# Mutations in a minibinder against Hfq

The target is the RNA chaperone Hfq from Brevibacillus.

Target sequence: MKPINVQDSYLHYLITKEIPVTLITKNGVPLKGTIAYSDAYTVTMQSQGKQSLFFKAAISTITPVKPVPLPEILK

Starting binder sequence: SRPRRELAALLRSAASFYERFKETADEEDLRELRDFMDEILRNGGPDPERSRRRLERIMERIFEKQGFEVYSAN

Predicted complex (target, then binder):
């Protein structure tokens, strides 16, 4: 089991709770949907019955539609 | 120390990707992924950046053959 990582906990919360997000690529392309999967190098997004693979280096921002509650619940 | 950590992370990502797609991906692509993992385990890989780019090319091909969109930094 890996040590707790804030970024991993944040992505895990978004995946588990299926929080809608807007993902913006470094080219400025906005995509909306939920995060289905994440690992050290990739994020997979589900949108309108389709999946999209993003290498993390291609991602500028991930913005949830509502604030993510922090710390005690996520740990 | 940083190169070893990066190669270990690549190996974990490759292994997770293999488990996700081993039932649906083409055997030739799965073999390339296994060869990548074996190279890292056996020899530690030549360097993390080249290893990362090789892994990304394999993942991109598998994902695209599944009909999914791929967004890369390039």
């Amino acid at each position: 089991m890996k040590p707790i990582n804030v970024q991993d906990s944040y992505l895990h919360y978004l995946i588990t709770k299926e929080i809608p997000v807007t993902l913006i690529t470094k080219n400025g392309v906005p995509l909306k949907g939920t995060i289905a999967y994440s690992d050290a190098y990739t994020v997979t997004m589900q949108s309108q019955g389709k999946q999209s693979l993003f290498f993390k280096a291609a991602i500028s921002t991930i913005t949830p539609v509502k604030p993510v509650p922090l710390p005690e619940i996520l740990k | 120390s940083r190169p070893r950590r990066e190669l270990a992370a690549l190996l974990r990502s490759a292994a997770s990707f293999y488990e996700r797609f081993k039932e649906t991906a083409d055997e030739e692509d799965l073999r390339e992924l296994r060869d990548f993992m074996d190279e890292i385990l056996r020899n530690g890989g030549p360097d993390p950046e080249r290893s990362r780019r090789r892994l990304e090319r394999i993942m991109e091909r598998i994902f695209e053959k599944q009909g999914f969109e791929v967004y890369s930094a390039n």

All structures here are computed, so read every effect on binding as a prediction rather than a measurement.

## Phe68Met

Phe68Met scores about level with the starting design, which remains the current lead. The binder's Phe68 sits in a loop and rests against target Gln51. Methionine is also large and hydrophobic, which may be why it is tolerated, but its modeled placement is too uncertain to tell.

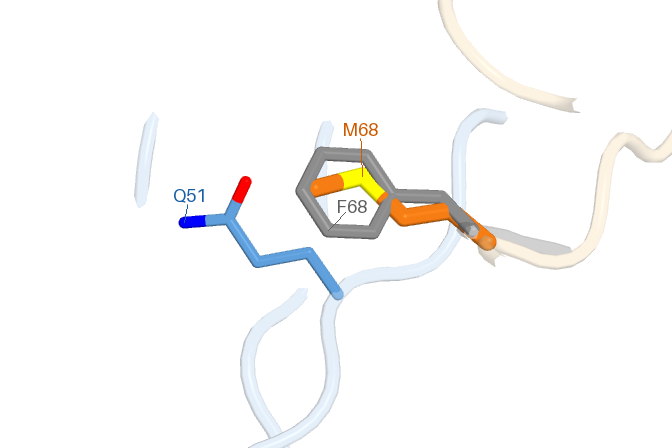
Phe68Met beside target Gln51, with the old side chain in gray, the new one in orange and target residues in blue. Only one of the repeated predictions is pictured each time, with dashes for its possible hydrogen bonds; some don't hold up in repeat predictions, and the text doesn't count them.

## Phe63Gln

The Phe63Gln candidate is a poorer predicted binder than the current lead. In binder helix 3, Phe63 lies against target Leu53. A polar amide plausibly suits that leucine less well, although the glutamine cannot be placed reliably.

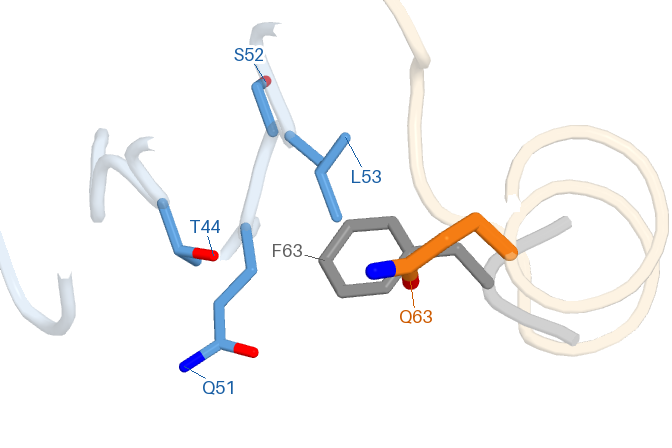
Phe63Gln with target Thr44, Gln51, Ser52 and Leu53.

## Arg52Trp/Glu56Tyr

Arg52Trp/Glu56Tyr comes out behind in the prediction. Both positions lie in binder helix 3, where Arg52 meets target Tyr41 and Glu56 meets target Phe55. Aromatic rings can pair well, but the geometry of the new ones is uncertain, and neither mutation can be blamed alone.

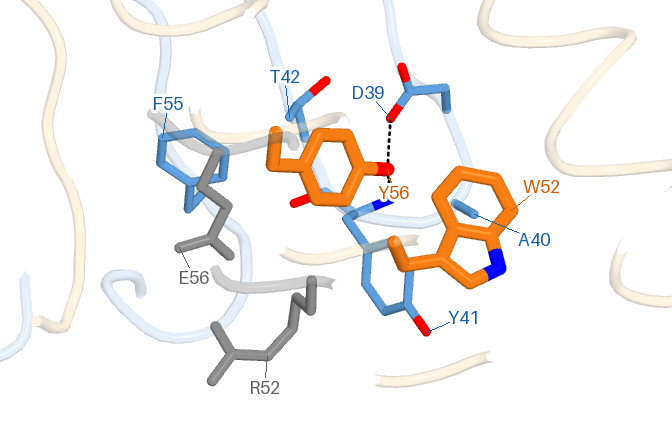
Arg52Trp/Glu56Tyr with target residues including Tyr41, Thr42 and Phe55.

## Phe17Met

Phe17Met gives a far better predicted binder and becomes the current lead. Neither side chain at this helix 1 position keeps a steady hold on the target, though binder Phe68 gains a contact with target Leu53. The effect is presumably indirect: flexible methionine may let the binder settle differently against Hfq.

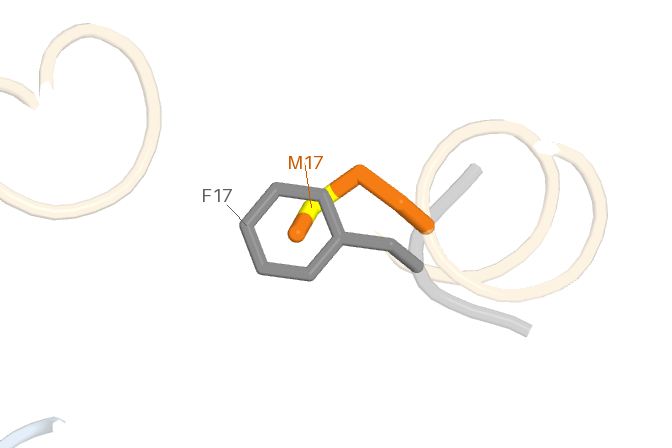
Phe17Met, with no target residue near enough to be drawn.

## Phe63Ile

With Phe63Ile, the candidate scores far below the current lead. The original ring touches target Leu53, while the isoleucine has no dependable modeled position, so contacts cannot explain the drop. Being hydrophobic is evidently not enough here.

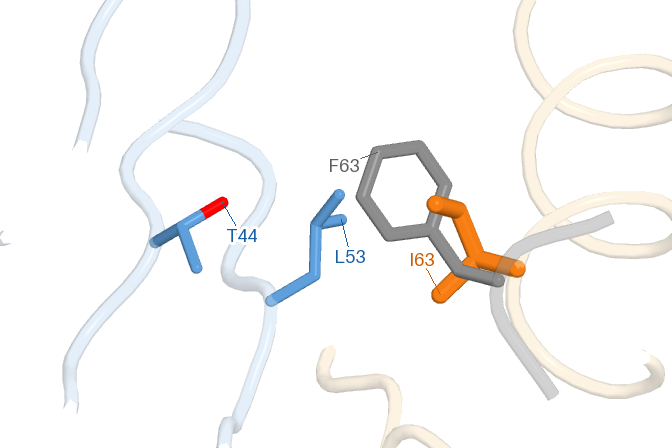
Phe63Ile near target Thr44 and Leu53.

## Glu60Ala/Phe63Ala

Glu60Ala/Phe63Ala comes out ahead in the prediction, and both mutations join Phe17Met in the current lead. The two helix 3 positions keep their partners, Ala60 against target Phe55 and Ala63 against target Leu53. Elsewhere, binder Arg20 gains a hydrogen bond to target Thr44, while binder Val70 loses touch with target Leu53.

Alanine is small and favors helices, so it may let helix 3 fit this hydrophobic surface in a way that glutamine or isoleucine at position 63 does not. Either mutation could be responsible, however.

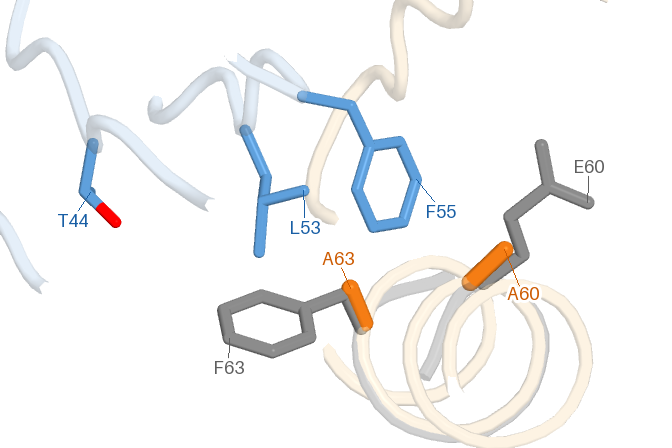
Glu60Ala/Phe63Ala with target Thr44, Leu53 and Phe55.

## Val70Leu

Val70Leu makes a much poorer predicted binder. On the binder's strand, valine contacts target Phe55, and leucine reaches target Leu53 as well. Binder Glu69 picks up target Ser52, but binder Phe68 loses that serine and binder Ala60 loses target Phe55. The longer side chain may win its extra contact by displacing its neighbors.

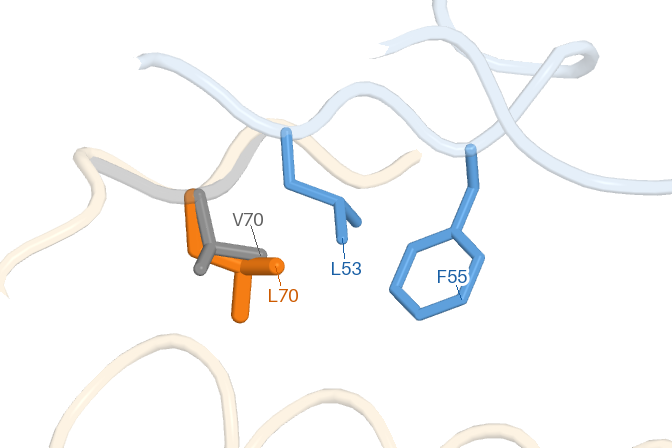
Val70Leu beside target Leu53 and Phe55.

## Ser13Asn/Arg20Glu

The prediction puts Ser13Asn/Arg20Glu far behind the current lead. In binder helix 1, Asn13 keeps the serine's contact with target Tyr41 but not its hydrogen bond to target Asp39. Binder Arg20 lies against target Tyr37 and hydrogen-bonds to target Thr44, whereas Glu20 brings a negative charge close to target Asp39. Binder Ser16, Met59 and Ala60 also lose contacts. Repulsion and missing hydrogen bonds may both contribute.

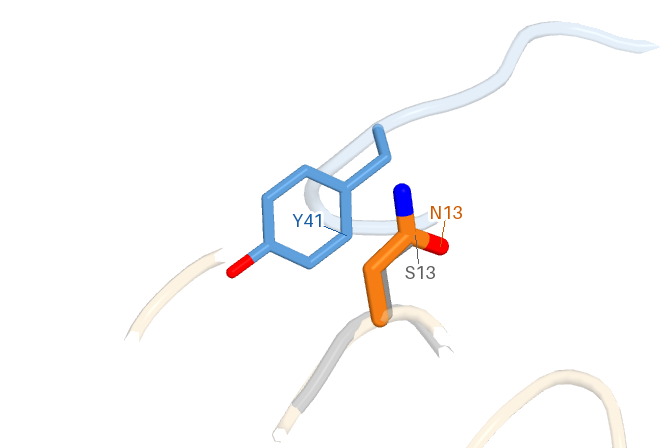
Ser13Asn near target Tyr41, with the old binder laid onto the new pose.

## Phe68Val

Phe68Val scores below the current lead. By now the loop's phenylalanine spans target Thr44, Gln51, Ser52 and Leu53, and valine reaches all but Thr44. Binder Ser16 also loses its hydrogen bond to target Tyr37, and binder Ala63 parts from target Leu53. Since methionine is tolerated in the starting design, side-chain reach may matter more than aromaticity.

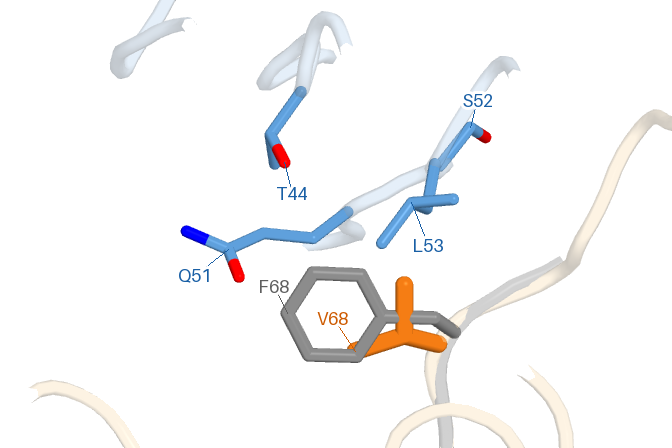
Phe68Val with target Thr44, Gln51, Ser52 and Leu53.

## Arg20Val

A poorer predicted binder results from Arg20Val. Arginine extends from helix 1 to lie along target Tyr37 and hydrogen-bond to target Thr44, but valine makes no lasting contact. It is probably too short to bridge the gap, and its side chain cannot donate a hydrogen bond.

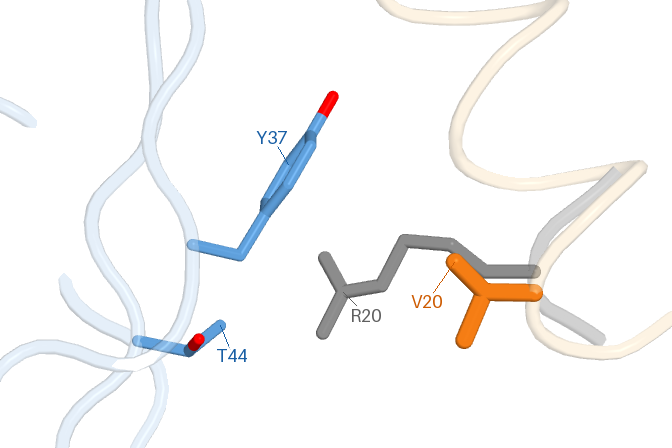
Arg20Val with target Tyr37 and Thr44.

## Leu10Phe/Ser13Pro

Leu10Phe/Ser13Pro falls far behind in the prediction. In binder helix 1, Phe10 gives up the leucine's contact with target Tyr41, while Pro13 still touches that ring but lacks the hydrogen bond to target Asp39. Other contacts shift: binder Arg12 replaces Ala9 and Arg52 at target Tyr41, binder Met17 reaches target Phe55, and binder Ser16 loses its bond to target Tyr37. Proline may distort the helix, though its effect is not isolated here.

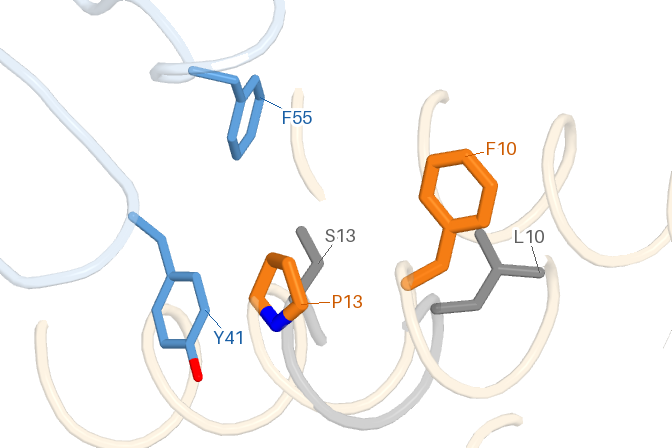
Leu10Phe/Ser13Pro near target Tyr41 and Phe55, with the old binder laid onto the new pose.

## Met59Leu/Ser72Asn

Met59Leu/Ser72Asn roughly ties with the current lead and is not carried forward. Binder positions 59, in helix 3, and 72, in a loop, both stay against target Phe55. Leucine lacks the methionine's contact with target Thr42, while binder Arg20 now also leans on that threonine. Keeping a hydrophobic partner for the target's Phe55 may be what counts.

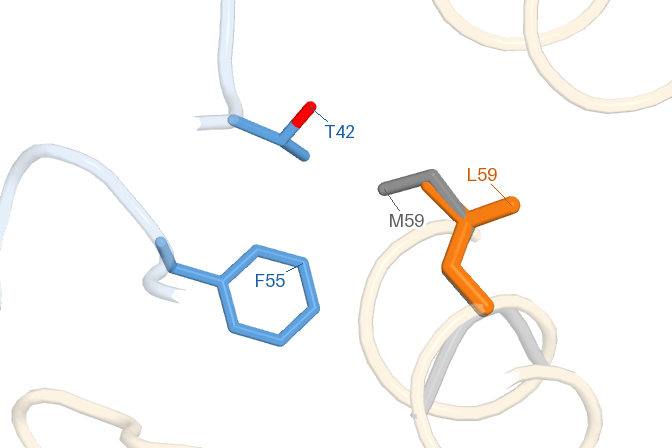
Met59Leu beside target Thr42 and Phe55.

## Met59Arg

Met59Arg is a far poorer predicted binder. Methionine sits against target Thr42 and Phe55, and where the arginine would lie is unclear. A charge is probably costly on this largely nonpolar patch, which fits the apparent tolerance of leucine.

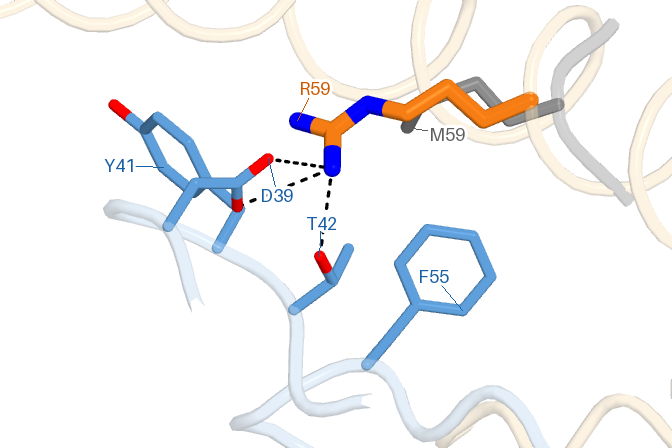
Met59Arg with target Asp39, Tyr41, Thr42 and Phe55.

## Glu6Trp/Phe68Asn

Together, Glu6Trp/Phe68Asn score far below the current lead. Position 6 in binder helix 1 only grazes target Tyr41 with either side chain. In the loop, Asn68 retains target Gln51 but loses target Thr44, Ser52 and Leu53. That shrunken contact suggests a cause consistent with Phe68Val, although the tryptophan may also contribute.

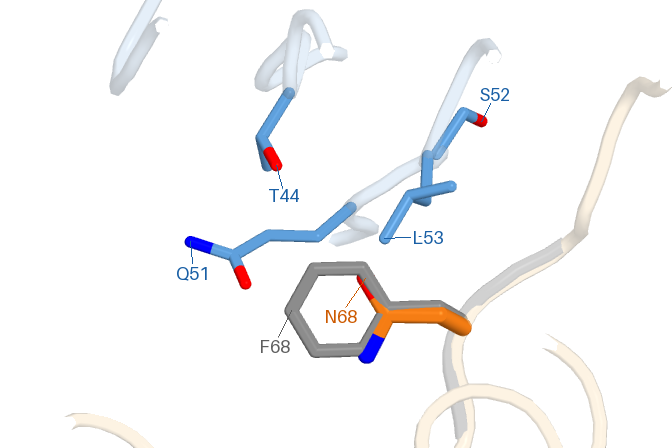
Phe68Asn with target Thr44, Gln51, Ser52 and Leu53.

## Glu56Leu

Predicted binding is essentially unchanged by Glu56Leu, so the current lead keeps its glutamate. From helix 3, leucine maintains the contact with target Phe55 and adds target Tyr41, while binder Met59 loses target Thr42. Gain and loss may cancel, and the negative charge appears dispensable.

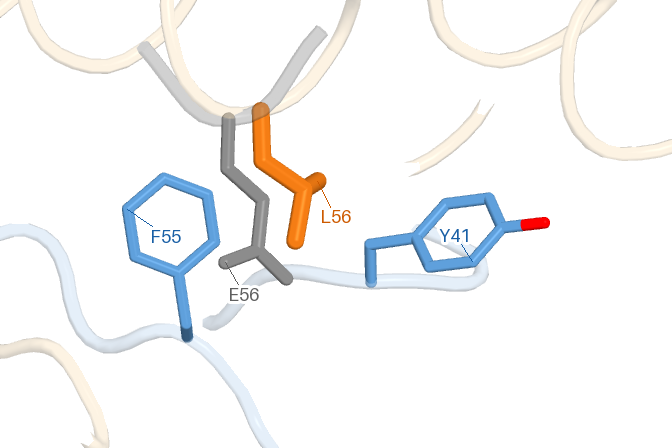
Glu56Leu beside target Tyr41 and Phe55.

## Tyr71Phe

Tyr71Phe comes out about even in the prediction and is not kept. Either ring on the binder's strand lies against target Leu31, Ser52 and Phe54, and the backbone hydrogen bonds to target Leu53 and Phe55 persist. The hydroxyl seems to add little.

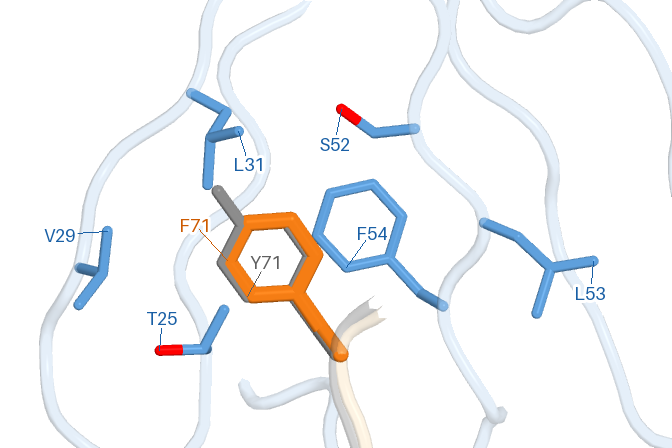
Tyr71Phe with target residues including Leu31, Ser52 and Phe54.

## Ser13Ile

The Ser13Ile candidate scores far below the current lead. Serine touches target Tyr41 and hydrogen-bonds to target Asp39, whereas isoleucine touches target Ala40 and Tyr41 without that bond. Binder Ala9, Met59 and Ala63 lose contacts, although binder Glu69 gains a salt bridge with target Lys50. Every replacement tried for Ser13 loses the bond to the aspartate, suggesting that a small hydroxyl side chain suits this spot.

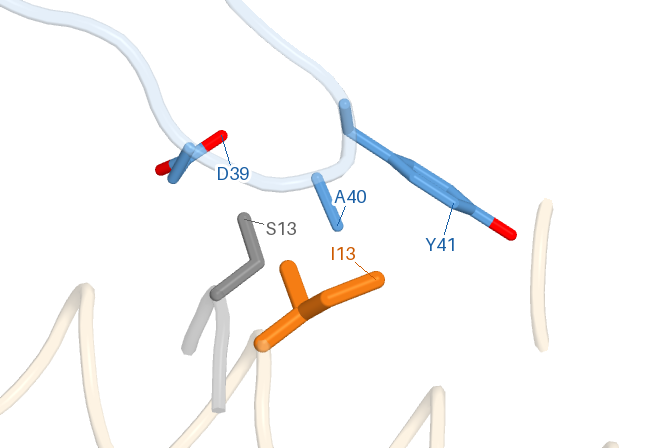
Ser13Ile with target Asp39, Ala40 and Tyr41.

## Leu10Ala

Leu10Ala is a better predicted binder and becomes the current lead. Like leucine, the helix 1 alanine touches target Tyr41, and binder Arg52 and Glu56 now both hydrogen-bond to that tyrosine. Binder Ala9 shifts from target Tyr41 to Ala40. The smaller side chain may give the tyrosine room to meet its polar partners, outweighing the loss of hydrogen bonds from binder Ser16 and Arg20 to target Tyr37 and Thr44, respectively.

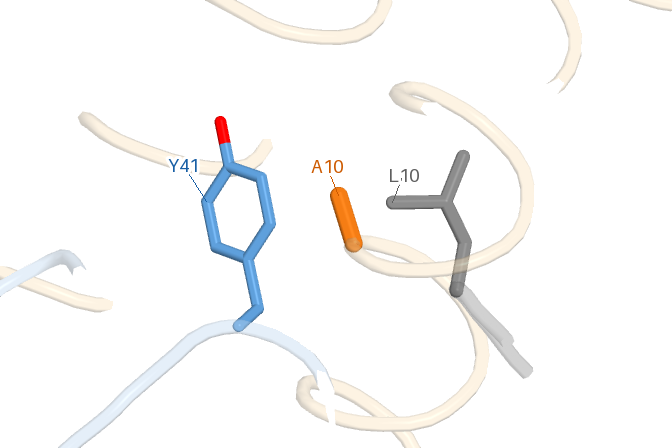
Leu10Ala beside target Tyr41.

## The final design: Leu10Ala/Phe17Met/Glu60Ala/Phe63Ala

The best candidate overall carries Leu10Ala/Phe17Met/Glu60Ala/Phe63Ala. It is a far better predicted binder than the starting design, and its interface is modeled with confidence.

Final binder sequence: SRPRRELAAALRSAASMYERFKETADEEDLRELRDFMDEILRNGGPDPERSRRRLERIMARIAEKQGFEVYSAN

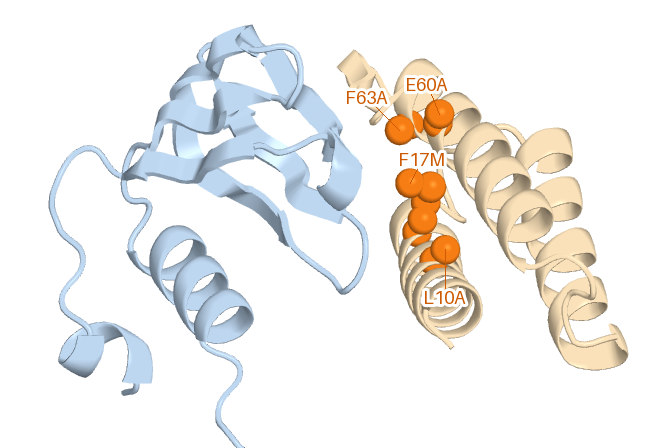
The whole final complex, with the target in pale blue, the binder in pale orange and side chains that differ from the start as orange spheres.

## What Hfq wants from a binder

The predictions favor a binder strand that pairs with the target's backbone at Gln51, Leu53 and Phe55, through binder residues 69 and 71. Tyrosine or phenylalanine serves at binder position 71, while valine is much preferred to leucine at 70. Just before the strand, position 68 does best with a large hydrophobic side chain, such as the phenylalanine that covers target Thr44 and Gln51 through Leu53.

The helices address the target's aromatic residues. Target Phe55 favors a hydrophobic partner at binder position 59. Around target Tyr41, the preferred binder has alanine at 10 and a serine at 13 that hydrogen-bonds to target Asp39. A long arginine at binder position 20 reaches target Tyr37. Alanines at binder positions 60 and 63 are favored as a pair, and methionine at 17 is strongly favored despite making no steady contact in the final design.

The predictions argue against a positive charge at binder position 59, glutamine or isoleucine at 63, short side chains at 68, paired bulky aromatics at 52 and 56, and larger residues at 13. A negative charge near target Asp39 is probably also best avoided. On this surface, they tend to favor side chains that leave their neighbors room over added bulk.